User: The target is a bacterial anti-sigma factor antagonist: MEIKLETINNITILNVEGDIFAEDSMKLKDALDKLFQSNKIKVILNLDKTNVISSVGLGVILAALIKFRKYSGDICLCLVKDFVKKVLKTTKVDNIVEAYENVAAAVEALS
The starting design is a 66-residue minibinder: MRKKIILTKKELKELFAKILERALKEFEKDGDTEELRLFFEPGMSIDEQIEKNEKILKDFFKDDEQ

Predicted starting complex, target first:
């Protein structure tokens, strides 16, 4: 799994390239921690190249989301594929995290 | 403002246990879906997954206790 960063205004986009298994969760956690410590707390996770997410990976996203929201930030998703979308619905995490059809829609929502 | 859910550390821990429980129930209900099977990684027990998520919570929120 690789993570590539982009910035649009005060919003950071994490382009996740590959699946998010437990072994990748620390890399994702470290990236989100660095953004938090830099006060870059409006974040989009672009999952257009992510077919699978594990329970541990989902845990990282949720923990970071709650922490960011505590400080008036937010984390949202975009370009979520069928498996991950089914996971979010089955777990009812889709009631907590917002997912958008594309990067532009997510940027507008966080602006 | 539509909804921005904010949870305490305790509530988030409880939510994560519910996430695993819901996923497991749907897996058993539908028989054996490959998609949900990938969610519960091979070679890691449910207890191990709970422990890893508790460590993630602890690490993310340790600064709140300093």
């Amino acid at each position: 799994m690789e993570i590539k960063l982009e910035t649009i205004n005060n919003i950071t986009i994490l382009n996740v390239e590959g699946d998010i298994f437990a072994e990748d969760s620390m890399k994702l956690k470290d990236a989100l921690d660095k953004l938090f410590q830099s006060n870059k707390i409006k974040v989009i996770l672009n999952l257009d190249k992510t077919n699978v997410i594990s329970s541990v990976g989902l845990g990282v996203i949720l923990a970071a989301l709650i922490k960011f929201r505590k400080y008036s930030g937010d984390i949202c998703l975009c370009l979520v594929k069928d498996f991950v979308k089914k996971v979010l619905k089955t777990t009812k995490v889709d009631n907590i995290v917002e997912a958008y059809e594309n990067v532009a829609a997510a940027v507008e929502a966080l602006s | 403002m539509r909804k921005k859910i904010i949870l305490t550390k305790k509530e988030l821990k409880e939510l994560f246990a519910k996430i695993l429980e819901r996923a497991l129930k749907e897996f058993e209900k539908d028989g054996d879906t490959e998609e949900l099977r990938l969610f519960f990684e091979p070679g890691m027990s449910i207890d191990e997954q709970i422990e890893k998520n508790e460590k993630i919570l602890k690490d993310f929120f340790k600064d709140d206790e300093q």
How does it sit on the target?

Advisor: Every structure and binding effect here is computed, not measured. The binder uses three helices and their flanking loops. On helix 1, L12, L15, F16 and I19 cover a largely nonpolar target surface that includes G59, A63, I66, V93 and I96. On helix 2, E35 pairs with target K86, and F39 lies against target S54, S55, L58 and V87. Helix 3 runs along the target from S55 to K67. Near the binder's ends, K4 and D64 form salt bridges with target D74 and K70.

User: Each variant mutates the current lead, the best binder so far. Rate L to F at position 7 with E to D at position 41: helps, hurts, or neutral?

Advisor: It is predicted to hurt. Binder F7 keeps leucine's contact with target I66 and adds I96. In another loop, the shorter D41 only grazes target A22, whereas E41 rests on F21 and hydrogen-bonds to S54 and the A22 backbone. Either mutation could be responsible.

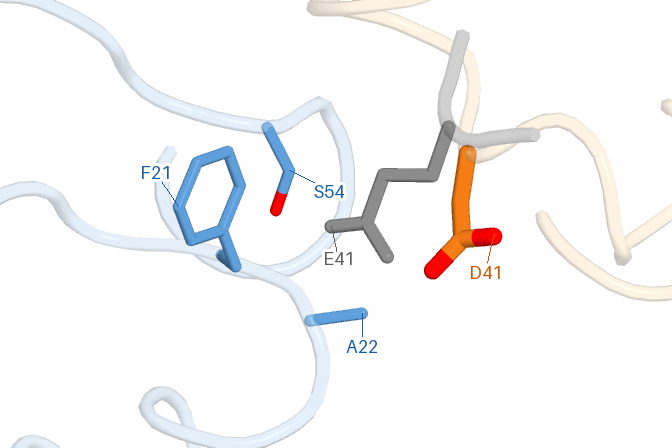
E to D at position 41, with the old side chain gray, the new one orange, and target F21, A22 and S54 blue. Throughout, dashed lines are the polar contacts of just the one model drawn; the text counts only contacts that most of the models share.

User: Is binding lost with R to L at position 22 and F to K at position 60?

Advisor: Yes, predicted binding declines sharply. In the lead, R22 hydrogen-bonds to the backbone of target T91, and F60 lies across target V60, A63 and A64. Leucine cannot make that bond, and lysine brings charge to a nonpolar patch. Both are plausible costs, but the variant has no reliable bound structure to inspect.

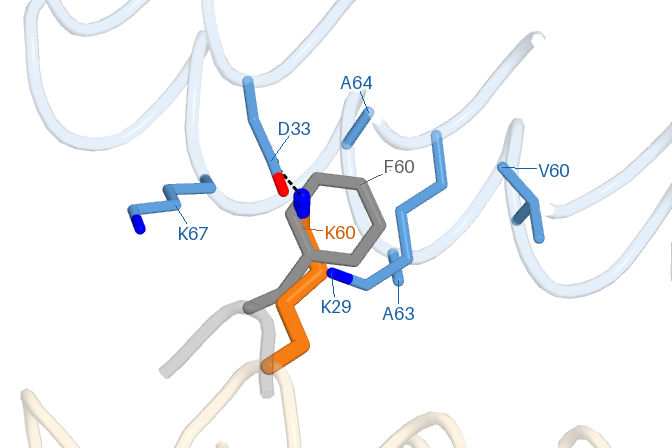
F to K at position 60, near target K29, V60, A63, A64 and K67.

User: Does I to K at both positions 5 and 6 hurt binding?

Advisor: Yes, it is expected to hurt. Binder I5 leans on target I96 and makes a backbone hydrogen bond to R69, while binder I6 hardly reaches the target. The variant's placement is uncertain, but the lysines may sacrifice nonpolar packing and repel target R69.

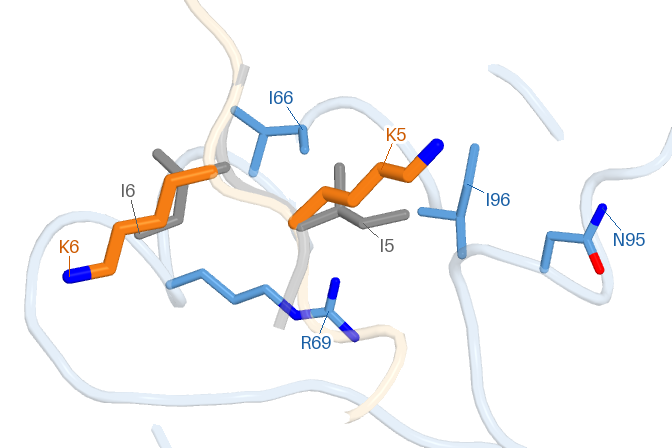
I to K at positions 5 and 6, near target I66, R69, N95 and I96.

User: With F to N at position 16 and F to S at position 39, would the complex be more or less stable?

Advisor: Much less stable, by prediction. Binder F16 covers target S55 and G59, and binder F39 reaches target L58 and V87. Exchanging both rings for small polar groups probably removes substantial buried surface, though the new contacts cannot be read with confidence.

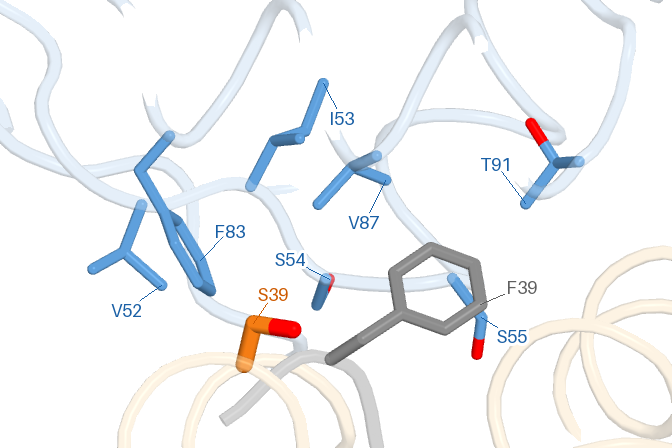
F to S at position 39, near target S54, S55, F83 and V87.

User: Would R to S at position 22 with E to L at position 35 give a stronger or weaker binder?

Advisor: A far weaker one in the modelling, with no dependable placement. Serine lacks the reach that takes binder R22 to target T91 and K92, and leucine cannot replace the salt bridge from binder E35 to target K86. This pair alone cannot show which loss matters.

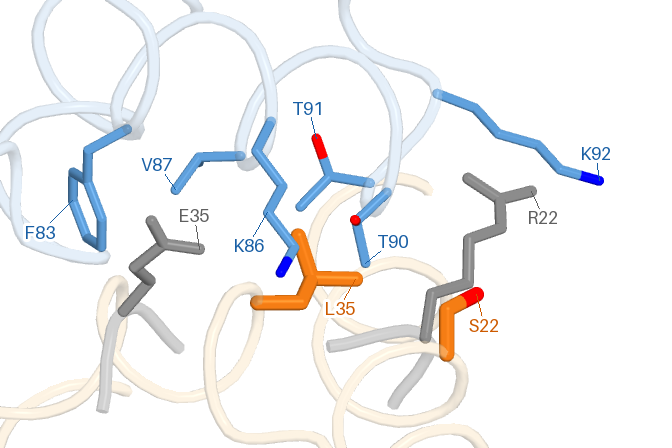
E to L at position 35 and R to S at position 22, overlaid on the lead's pose near target F83, K86, T91 and K92.

User: How do you rate R to V at position 2 with R to Y at position 22?

Advisor: It hurts predicted binding badly, leaving the bound arrangement unclear. Binder R2 has no consistent partner on the target, so suspicion falls on position 22, where a rigid tyrosine may not reproduce arginine's hydrogen bond to target T91.

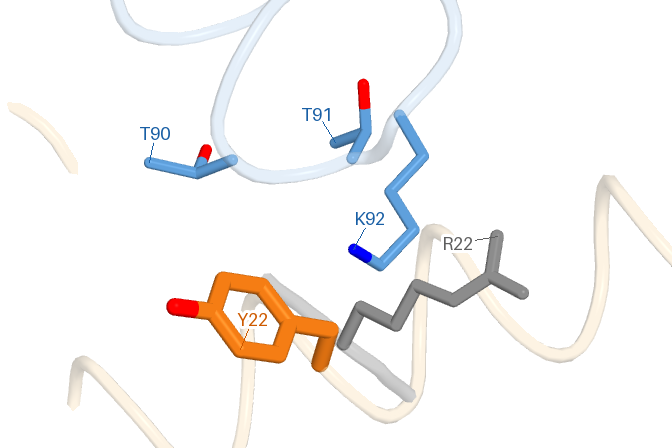
R to Y at position 22, near target T90, T91 and K92.

User: Is binding lost with F to S at position 39 alone?

Advisor: Yes, computed binding falls steeply, and no convincing complex emerges. Binder F39 shares a backbone-to-backbone hydrogen bond with target S55 while nestling against L58 and V87. Serine has the same backbone groups, so the missing ring is the likely cause. This also leaves open whether the earlier mutation at position 16 is harmful.

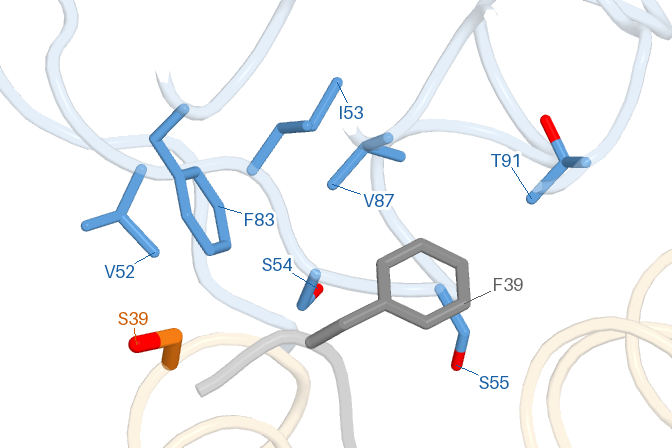
F to S at position 39, overlaid on the lead's pose near target S54, S55, F83 and V87.

User: Does I to V at position 56 hurt binding?

Advisor: No, predicted binding is essentially unchanged. From binder helix 3, either residue touches target V60, so isoleucine's extra carbon appears dispensable. With no gain, the starting design remains the current lead.

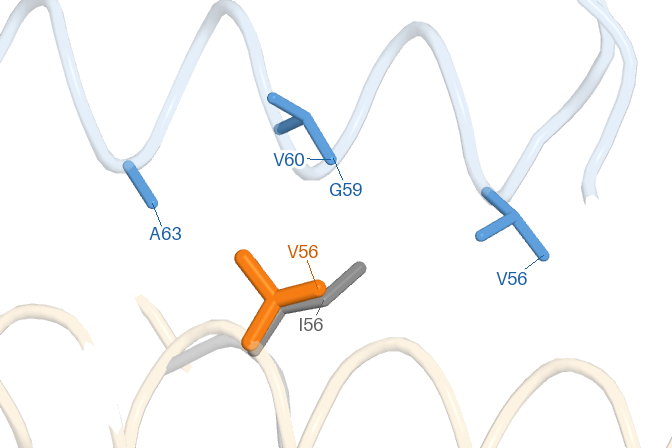
I to V at position 56, near target V56, G59, V60 and A63.

User: If only E to D at position 41 went in, would the complex be more or less stable?

Advisor: About equally stable as modelled, so it is not kept. Binder D41 gives up the hydrogen bonds to target A22 and S54 and merely brushes A22 and V56. Elsewhere, binder F27 meets target T90 and binder D32 pairs with target K86, perhaps compensating. The first variant's decline therefore seems to involve F7, alone or in combination.

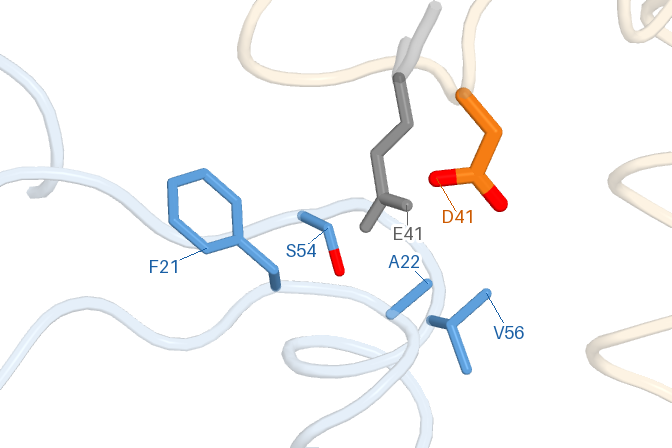
E to D at position 41, near target F21, A22, S54 and V56.

User: Would you call the binder stronger or weaker with F to I at position 39?

Advisor: Much weaker, according to the prediction, and without a settled position on the target. Isoleucine is nonpolar too, so hydrophobicity alone seems insufficient. Its shorter, branched shape probably cannot fill the space between target S55, L58 and V87 as the flat ring does.

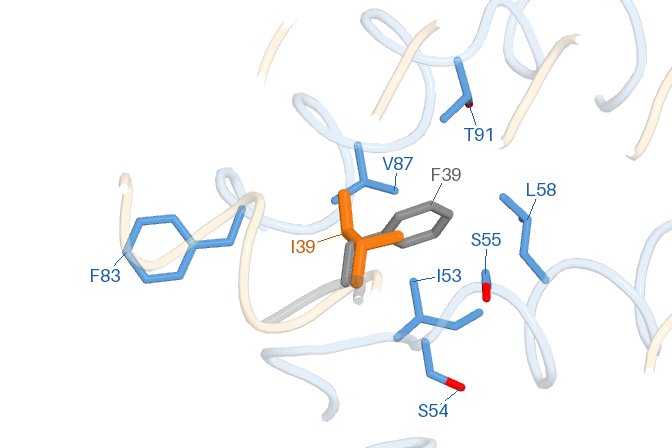
F to I at position 39, near target S54, S55, L58 and V87.

User: Rate F to Q at position 39 with D to G at position 64: helps, hurts, or neutral?

Advisor: It is predicted to hurt greatly, and the modelled complex is unreliable. Glutamine offers length but is polar and has no ring, consistent with the other losses at binder position 39. Glycine also removes the carboxylate that binder D64 presents to target K70 and Y71, which may add to the cost.

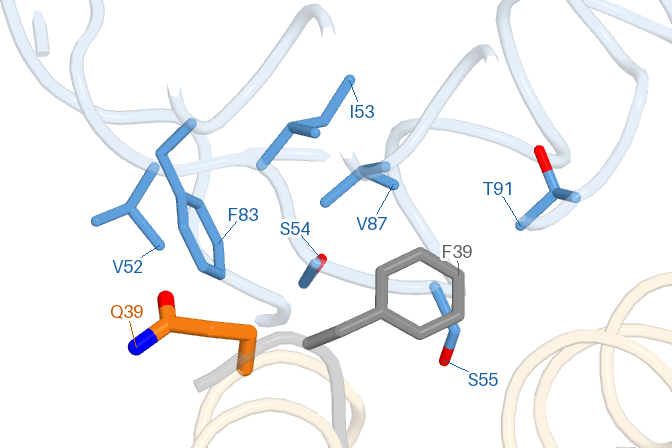
F to Q at position 39, near target S54, S55, F83 and V87.

User: Is binding lost with L to E at position 12 and R to L at position 22?

Advisor: Yes, a large decline is expected, with no clear docking arrangement. Binder L12 sits on target A63 and I66, a poor environment for a carboxylate, and binder R22 again loses the group that bonds to target T91. Either change might explain the result.

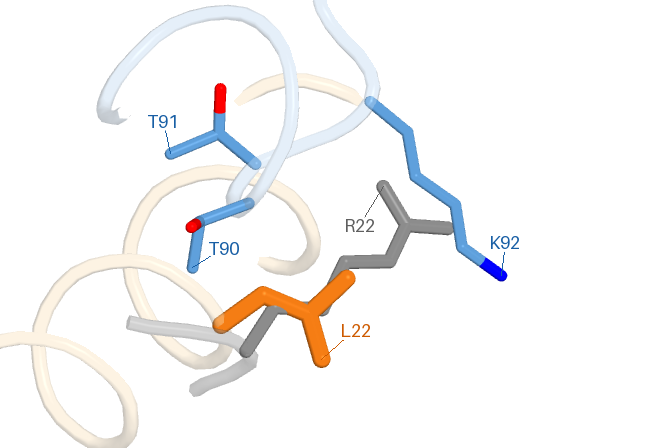
R to L at position 22, overlaid on the lead's pose near target T90, T91 and K92.

User: Does L to H at position 15 hurt binding?

Advisor: Yes, it hurts computed binding. On binder helix 1, leucine presses against target I96, whereas histidine scarcely meets it. The more polar ring probably suits that aliphatic partner less well, and a new contact between binder L12 and target L62 does not appear to compensate.

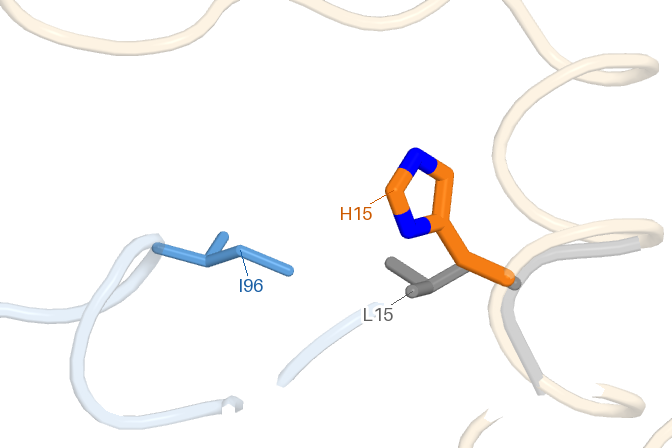
L to H at position 15, beside target I96.

User: With E to M at position 35, would the complex be more or less stable?

Advisor: More stable in the prediction, making this the current lead. Binder M35 loses the salt bridge to target K86 but still lies against F83 and K86. Its flexible, nonpolar chain may better suit the aromatic ring and lysine's hydrocarbon stem. Binder F27 also gains packing with target K86 and T90, while binder E41 loses some contacts. Since the salt bridge is dispensable, serine at 22 looks the likelier problem in the earlier pair with leucine at 35, although leucine may fit differently from methionine.

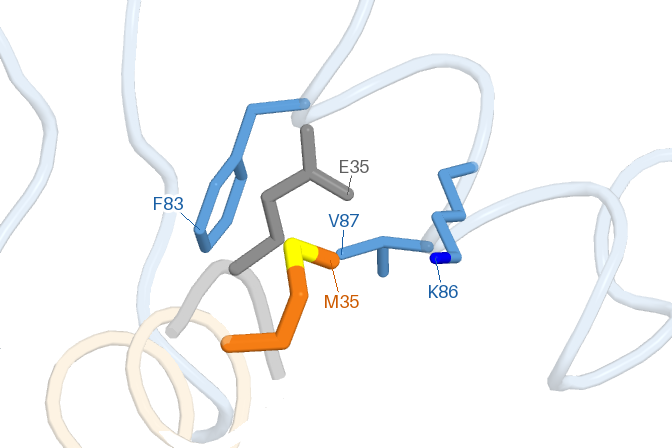
E to M at position 35, near target F83, K86 and V87.

User: Would adding F to W at position 27 and L to K at position 38 make a stronger or weaker binder?

Advisor: Stronger, as computed, and both join M35 in the current lead. Binder F27 touches target K86 and T90, whereas W27 covers V87 and T90 and hydrogen-bonds to T90. Tryptophan offers a larger ring and a donor that phenylalanine lacks. Binder K38 retains leucine's contacts with target V52 and F83, presumably through its carbon chain. The contacts point toward W27, but neither mutation is tested alone.

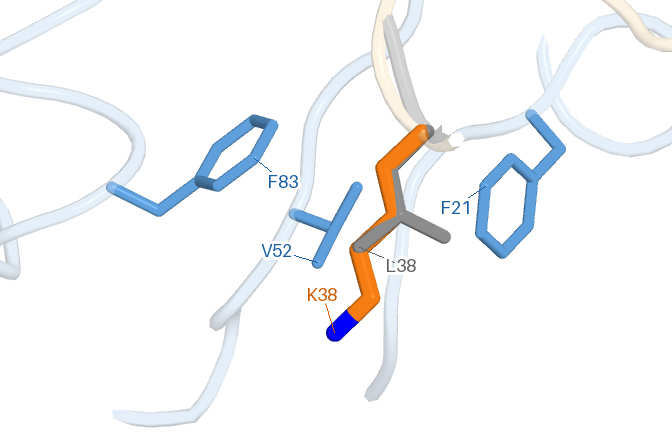
L to K at position 38, near target F21, V52 and F83.

User: How do you rate F to L at position 16 with K to P at position 62?

Advisor: It is predicted to help, and both are carried forward. Binder position 16 shifts from target S55 and G59 to L62, a natural nonpolar partner for leucine. Binder position 62 has no persistent target contact before or after, though proline may stiffen its loop. Elsewhere, binder I6 gains packing with target R69 and K70, while binder L12 loses target L62. The credit cannot be divided between the mutations.

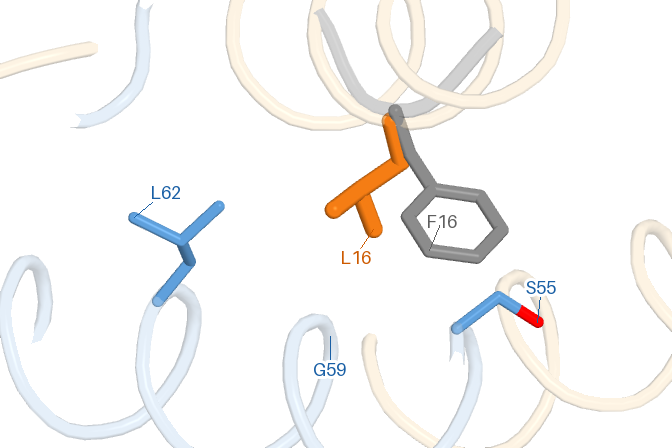
F to L at position 16, near target S55, G59 and L62.

User: Is binding lost with R to S at position 2 and D to E at position 47?

Advisor: No, predicted binding is preserved, and the current lead stays. Binder R2 only skims target Y100, and neither S2 nor either residue at 47 engages the target consistently. Binder K4 loses packing with target D74, apparently at little cost.

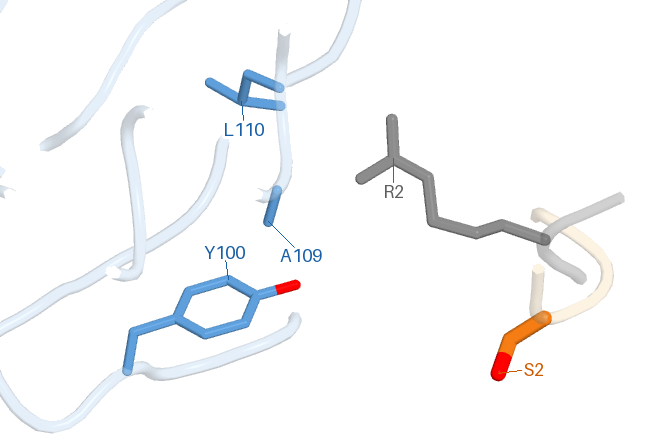
R to S at position 2, near target Y100, A109 and L110.

User: Which design is best overall?

Advisor: It carries F to L at position 16, F to W at 27, E to M at 35, L to K at 38 and K to P at 62. It is predicted to bind far better than the start, with a confidently modelled interface.
Its sequence is: MRKKIILTKKELKELLAKILERALKEWEKDGDTEMLRKFFEPGMSIDEQIEKNEKILKDFFPDDEQ

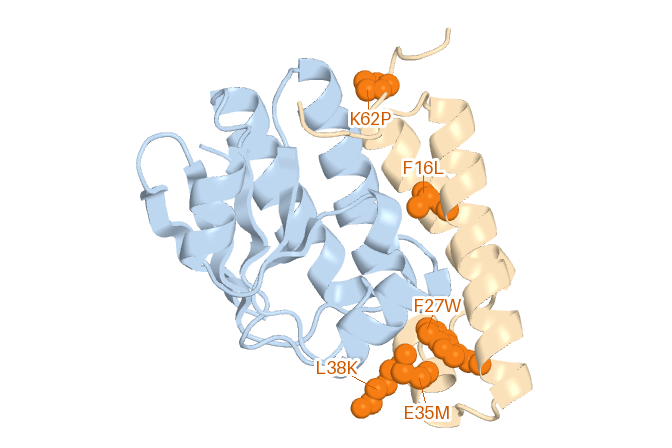
The final complex, with the target pale blue, the binder pale orange, and side chains that differ from the start as orange spheres.

User: What does this target want from a binder?

Advisor: The predictions favor well-fitted nonpolar side chains, supported by hydrogen bonds. The clearest cases in the binder are phenylalanine at 39 against target S55, L58 and V87, leucine at 15 against target I96, and methionine at 35 against target F83 and K86.

Paired mutations give less certain support to binder W27 at target T90, binder L16 at target L62, and nonpolar residues at binder positions 5, 12 and 60. They also favor keeping R22 for its bond to target T91: every variant replacing it fares far worse, though each has a second mutation. Binder positions 41, 47 and 56 tolerate conservative changes.

The predictions argue against serine, isoleucine or glutamine at 39, histidine at 15 and, more tentatively, charged residues facing the target's nonpolar surface around A63, I66 and I96.